Target: polyketide cyclase from Actinomycetes

Target sequence: MTETQKYTVSRTINASIDQVWDVISNPELHKEFDSSGRVRSDEKSNRIQATGEVFTMNMEGPNGAYKTDNHVVGYNEHKLLAWATAPAGQDPLGWQWVWELNSTDSDTTEVSLTYDWSKVSDEMQKKFNLPLLDEKELEDSLANLAAAVE

Starting binder sequence: SDAEEREEAFQRYMRAMLNFMANPGDYDELEDALEFLAEHGGNPDFAREALRLLRRVRRAADAGDEEDREEYLEELYSYLGEDASKIFYFQ

Computed backbone of the complex, before any changes:
Amino acid sequence: MTETQKYTVSRTINASIDQVWDVISNPELHKEFDSSGRVRSDEKSNRIQATGEVFTMNMEGPNGAYKTDNHVVGYNEHKLLAWATAPAGQDPLGWQWVWELNSTDSDTTEVSLTYDWSKVSDEMQKKFNLPLLDEKELEDSLANLAAAVE
Amino acid sequence: SDAEEREEAFQRYMRAMLNFMANPGDYDELEDALEFLAEHGGNPDFAREALRLLRRVRRAADAGDEEDREEYLEELYSYLGEDASKIFYFQ
């Protein structure tokens, strides 16, 4: 029996696949769909165009301001974008965010967002008591994205 | 600047926290990082509570009280892990 190690939520968004992709592939616009309330700005980031790229975000939480480095681990233009988040200057621990797009017609896109912690070591999953978020936060991100592109 | 120092304090804490979770028993780096965070960070109450919890673990370890050390370590992880997991939430 496989333990739950990822959450996937989906939403049909009334925007073209190009419009949705233009937002998710541009770190400057990530604060527009961020549901955490922590994203402040990107730091000199270009549009994402390939696996192996890293984009850095300026973050602020209740206990301090920090930076994250987001390592692009999956890229297929207009279909898939994935990254693994790490504290700036450190290697990712294994958390990944996976965005998948499917055009349902010329003006409508099905967007799936996956939070995947399956690559985090068993020890660290236990110490962090993963997952500490639920599907609602992912649904909120999709709602924010819909509001930004519709 | 003060904003840069606050960010440096929290970034240093994040590194020390992850190092400690990977190798519990080396208290100095995390203790020093939390002291710096309490003085220079944006939320001294968070840093001071974390420091209190870490020191309980250290005292139990120094006393050879393995049952207490394990209990206090779980409390520390729960406290630190709640914030840490949200750090990676959406970047």

All structures and outcomes here were computed rather than measured, so every effect on binding is a prediction.

## Mutant 1: L18W/A22K

With L18W/A22K adopted, the target was predicted to be held more tightly than by the starting design. In binder helix 1, L18 had rested against target P87, L93 and F128. The larger W18 kept these, reached target A86, Q90 and W95, and hydrogen-bonded to the backbone of target D91, which a leucine side chain cannot do. K22 added contact with target L93, so either mutation may have contributed. This mutant became the reference.

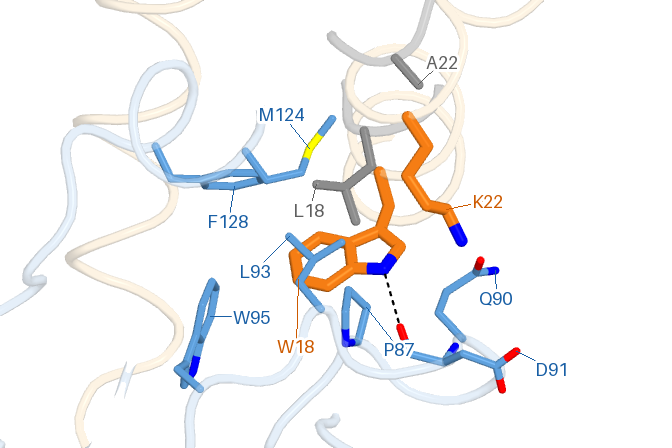
L18W/A22K near target P87, D91, L93 and W95, with old side chains gray, new ones orange and target residues blue. In every panel, a dashed line is a polar contact in that particular model; a bond that most other predictions lack is treated as absent in the text.

## Mutant 2: N19I/Q91T

In this binder, N19I/Q91T did not appreciably alter predicted binding. Binder position 19 only grazed target Q90 with either side chain. At the binder's C-terminus, Q91 had hydrogen-bonded to target H30 and touched M57, M59 and W83, whereas T91 lay against target W97, perhaps an even trade. The reference was kept.

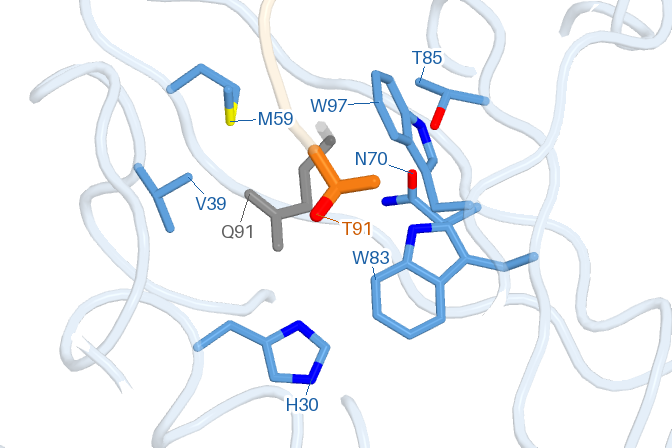
Q91T among target H30, M59, W83 and W97.

## Mutant 3: E7D/Q11E/Y77F

When E7D/Q11E/Y77F was made, modelled binding stayed about level. Binder position 11 lost its hydrogen bond to the backbone of target K67, while D7 gained one to that of target A65, possibly compensating. F77 met target K127 as the tyrosine had, suggesting that the hydroxyl was dispensable. None of these mutations was carried forward.

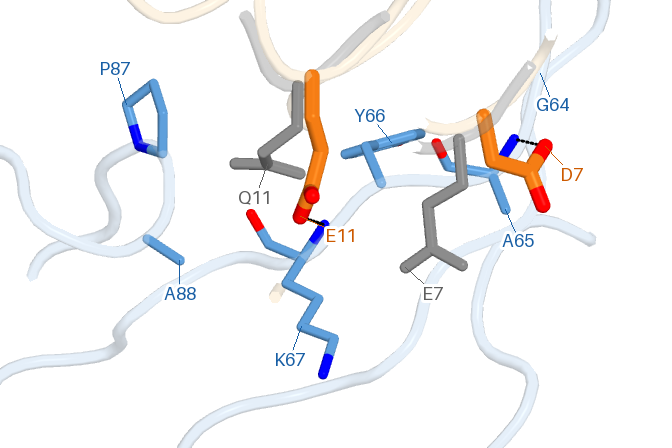
E7D/Q11E beside target A65, Y66 and K67.

## Mutant 4: M21W/D83Y

Adopting M21W/D83Y was predicted to loosen the hold on the target greatly. W21 kept the methionine's contacts with target K127 and F128 and added M124, while Y83 reached target P62 and hydrogen-bonded to N63. Elsewhere, binder M17 lost target F128 and binder K22 lost target L93. The added bulk may have displaced neighbouring side chains, but neither mutation was tested alone. Both were dropped.

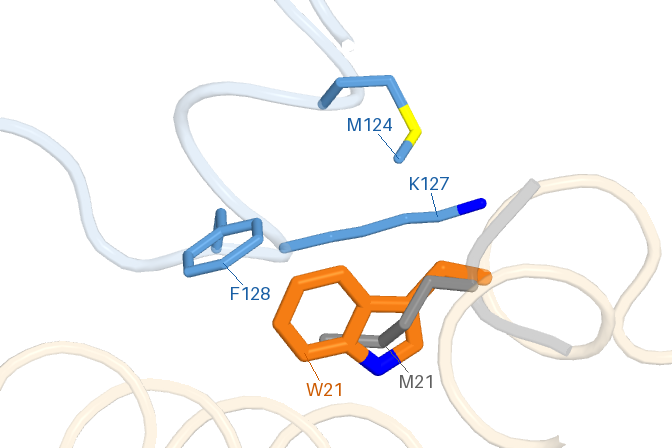
M21W beside target M124, K127 and F128.

## Mutant 5: W18E/Y77D

W18E/Y77D sharply reduced predicted binding. The complex could not be modelled reliably, so there were no new contacts to inspect. Binder W18 had occupied a largely nonpolar site around target P87, L93, W95 and F128, where burying a carboxylate would probably be costly. Replacing binder Y77, which had leaned on target K127, may also have mattered. The reference stood.

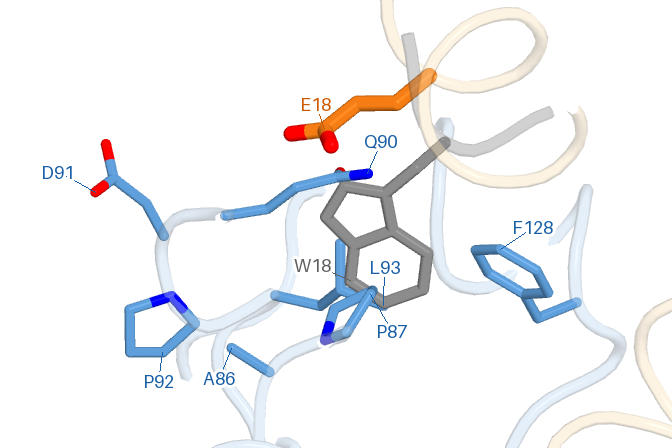
W18E with target P87, L93 and F128.

## Mutant 6: E7Q/Y77W/G81A

When E7Q/Y77W/G81A was introduced, computed binding went down. Q7 and W77 kept the existing contacts with target A65 and K127, respectively. A81 pressed against target F128, which the glycine had only skimmed, and binder M17 lost its contact with that ring. Crowding there was a plausible cause, although no mutation was isolated. The mutant was set aside.

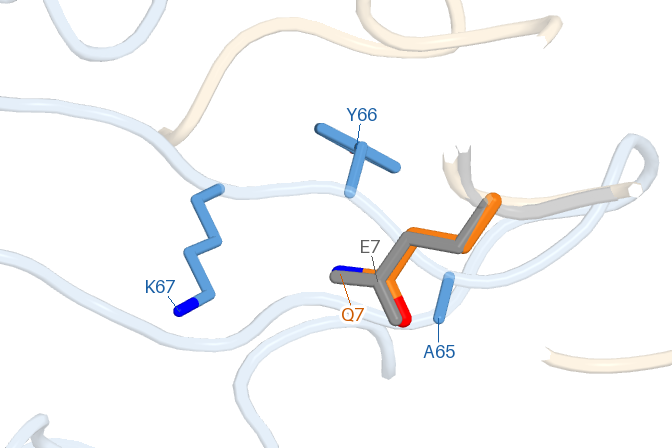
E7Q beside target A65, Y66 and K67.

## Mutant 7: M14K/Y77I

With M14K/Y77I in place, the target was expected to be held far more weakly. No dependable bound arrangement emerged. Binder M14 had sat against the rings of target Y66 and P87, a surface that probably suited a nonpolar side chain better than a charged one. Any effect of Y77I near target K127 could not be separated out, and neither mutation was kept.

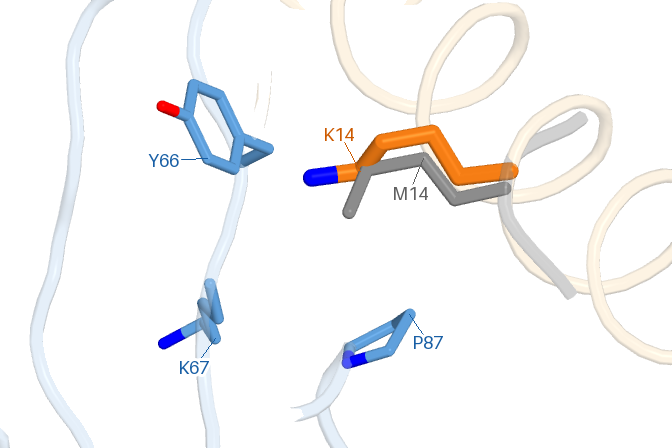
M14K with target Y66, K67 and P87.

## Mutant 8: F10M/Q11E/N19M

In this binder, F10M/Q11E/N19M left predicted binding essentially unchanged. M10 covered target N63 and Y66 as the phenylalanine had and added A65, so an aromatic ring seemed unnecessary there. E11 gave up the hydrogen bond to target K67, and M19 stayed peripheral. New backbone hydrogen bonds from binder G42 and N43 to target N63 may have offset losses at binder positions 11 and 90. The reference remained.

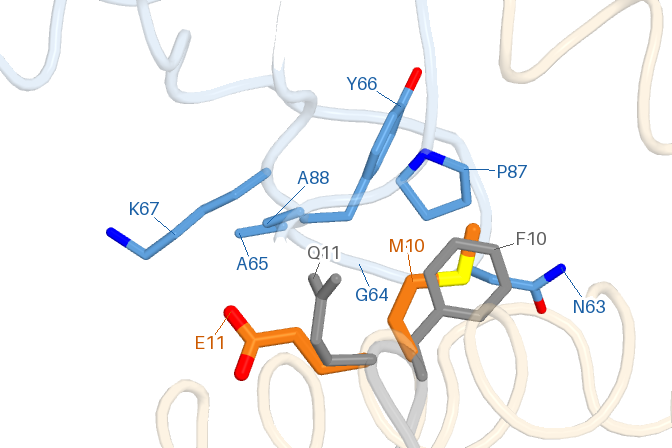
F10M/Q11E near target N63, A65, Y66 and K67.

## Mutant 9: I87H/Y89F

When I87H/Y89F was made, predicted binding went up. H87, in binder helix 4, retained the isoleucine's contacts with target Y66 and extended to G61, P62 and N63, hydrogen-bonding to the N63 backbone. A polar ring plausibly suited this target loop. F89 kept target S36 and L133, lost E137 and gained a backbone hydrogen bond to target W97. Their separate contributions were unknown, and both entered the reference.

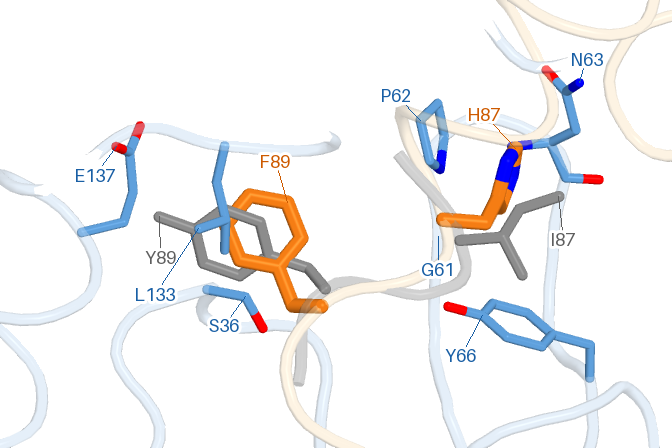
I87H/Y89F near target S36, P62, N63, Y66 and L133.

## Mutant 10: E7G/M14K/Y77F

Adopting E7G/M14K/Y77F gave a much weaker predicted hold on the target. G7 lost the salt bridge to target K67, and K14 lay against target Y66 instead of P87, while F77 still met target K127. Y77F had been tolerated in mutant 3, whereas both mutants carrying M14K fared badly. That pointed to the lysine, though glycine could also have destabilised binder helix 1. The mutant was discarded.

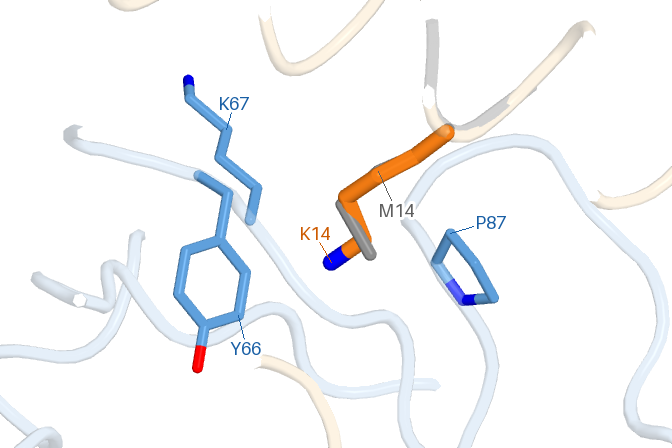
M14K beside target Y66, K67 and P87.

## Mutant 11: M14L/F90G

M14L/F90G made little difference to modelled binding. L14 touched target Y66 and P87, consistent with a nonpolar preference there. G90 gave up the phenylalanine's packing against target W97, L133, L138 and S141, along with backbone hydrogen bonds to target W83 and W97. The contacts did not explain why this cost so little. The reference was unchanged.

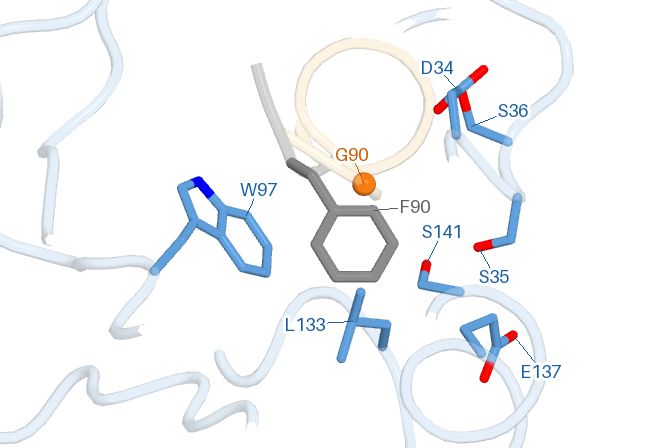
F90G near target S36, W97, L133 and S141.

## Mutant 12: Y77Q/F88W

When Y77Q/F88W was introduced, computed binding stayed roughly where it was. Q77 still lay along target K127, so that contact did not require a ring. W88 kept target P87 and made a backbone hydrogen bond to target Y66, but lost T68 and W95. Binder F89 picked up target P87 and W95, perhaps making up the difference. Neither mutation was retained.

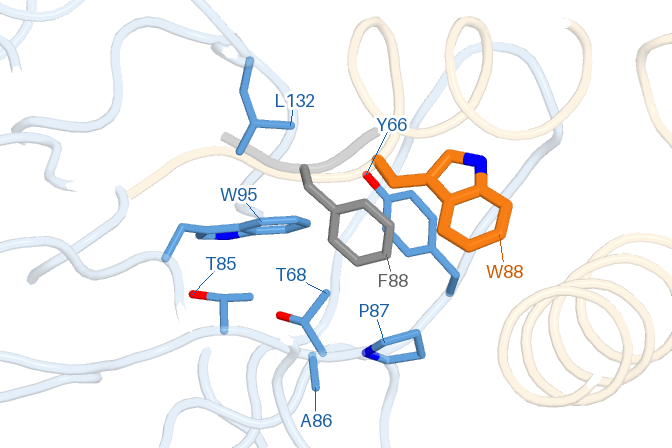
F88W among target Y66, T68, P87 and W95.

## Mutant 13: F89R/F90G/Q91P

With F89R/F90G/Q91P adopted, the target was predicted to be held more tightly. R89 exchanged the phenylalanine's contacts for a salt bridge with target E137. Binder Q91 had touched target V39 and M57, whereas P91 nestled among target F33, W83, W97, W99 and L113, a mostly aromatic pocket likely to suit its nonpolar ring. G90 made little contact but may have let the tail turn into place. All three were carried forward as the new reference.

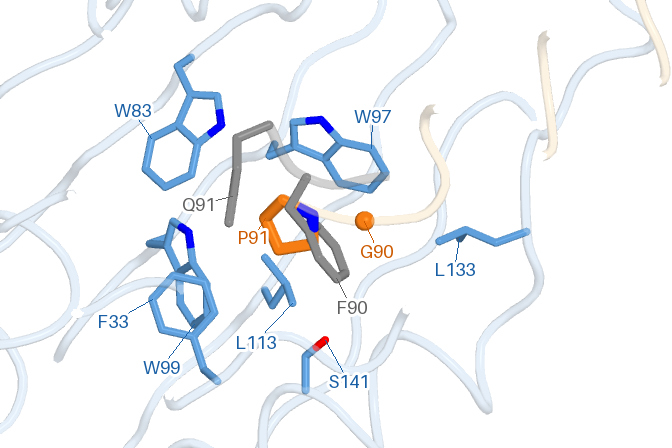
F90G/Q91P among target F33, W83, W97, W99 and L113, with the old binder laid onto the new pose.

## Mutant 14: Q11I/F46E/A84E

In this binder, Q11I/F46E/A84E greatly reduced predicted binding. I11 could not keep the hydrogen bond to the backbone of target K67. E84 lost the alanine's contact with target F128, as did binder M17, suggesting that charge was unwelcome beside that ring. Binder position 46 hardly met the target either way, so any effect there may have involved the binder's own fold. The reference stood.

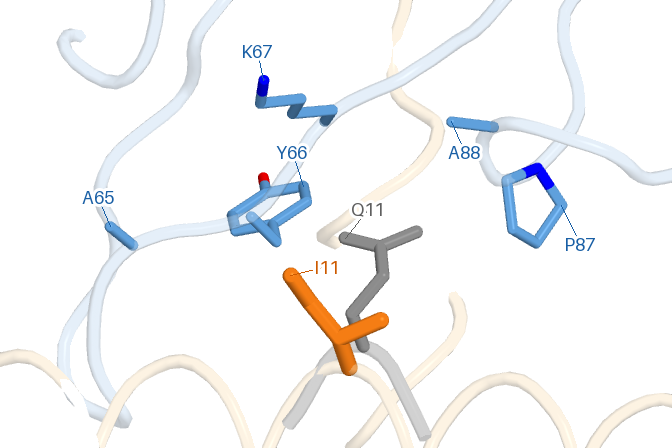
Q11I near target A65, Y66 and K67.

## Mutant 15: Q11N/K86E

When Q11N/K86E was made, modelled binding rose. The shorter N11 preserved the hydrogen bond to the backbone of target K67 and added contact with target Y66. E86 kept a backbone hydrogen bond to target R38 and formed a salt bridge with it, plausibly replacing repulsion with attraction. Binder H87 also gained a hydrogen bond to target N63. The mutations were not tested apart, and both joined the reference.

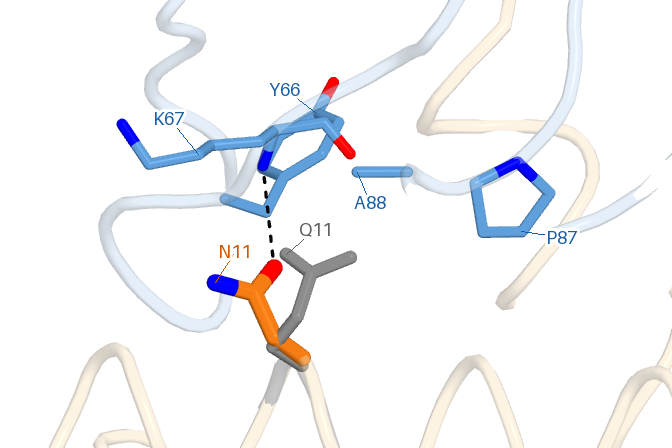
Q11N near target Y66, K67 and P87.

## Mutant 16: M17E/P24Q/R89L

Adopting M17E/P24Q/R89L was predicted to weaken the hold on the target severely. E17 lost the methionine's contact with target F128, and L89 lost both the salt bridge to target E137 and the hydrogen bond to the backbone of target L132. Either loss could have driven the result, whereas binder position 24 had little contact to lose. The mutant was not kept.

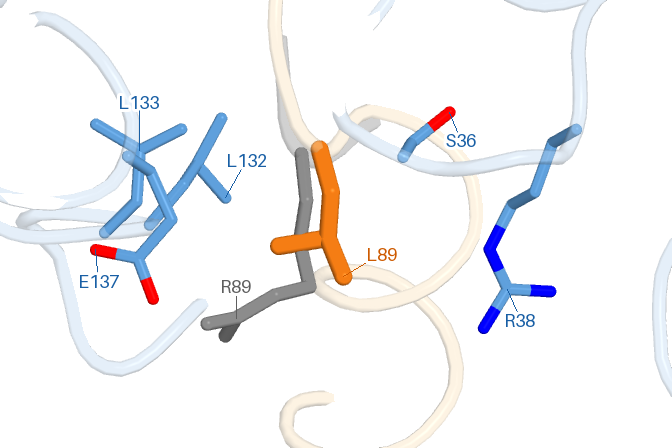
R89L near target R38, L132, L133 and E137.

## Final design

Mutant 15 was the best overall, with far better predicted binding than the start. It carried Q11N/L18W/A22K/K86E/I87H/Y89R/F90G/Q91P, and its interface was modelled with confidence.

Final binder sequence: SDAEEREEAFNRYMRAMWNFMKNPGDYDELEDALEFLAEHGGNPDFAREALRLLRRVRRAADAGDEEDREEYLEELYSYLGEDASEHFRGP

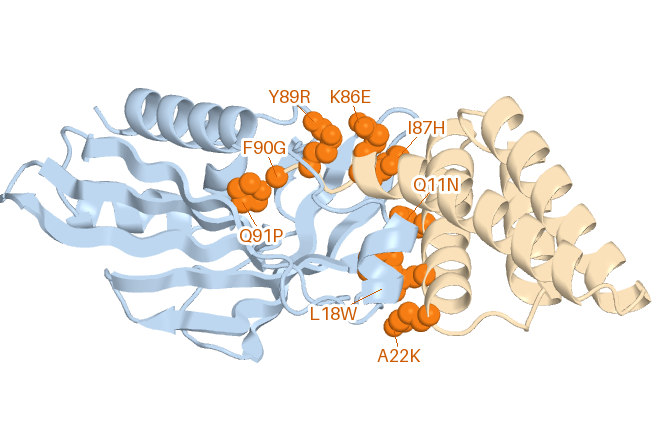
The final complex, with the target pale blue, the binder pale orange and side chains that differ from the start as orange spheres.

## What the target wanted

Because mutations came in groups, preferences at single positions were inferred. In binder helix 1, the predictions favored a nonpolar face against target Y66, P87, L93 and F128: phenylalanine or methionine at 10, methionine or leucine at 14, methionine at 17 and 21, and tryptophan at 18, accompanied by K22. An amide at binder position 11 supplied a hydrogen bond to the backbone of target K67.

Toward the binder's C-terminus, they favored a small A84 against target F128, an acidic E86 opposite target R38, a polar H87 beside target N63, an aromatic residue at 88 against target P87, and a basic R89 opposite target E137. Binder G90 and P91 completed the tail, with the proline in the target's aromatic pocket.

Binder positions 19 and 77 tolerated some variety. The predictions disfavored mutants that put charge at binder positions 14, 17, 18 or 84, or added bulk at 21 and 83 or at 77 and 81. Loss of the contact between binder M17 and target F128 repeatedly accompanied weaker predicted binding.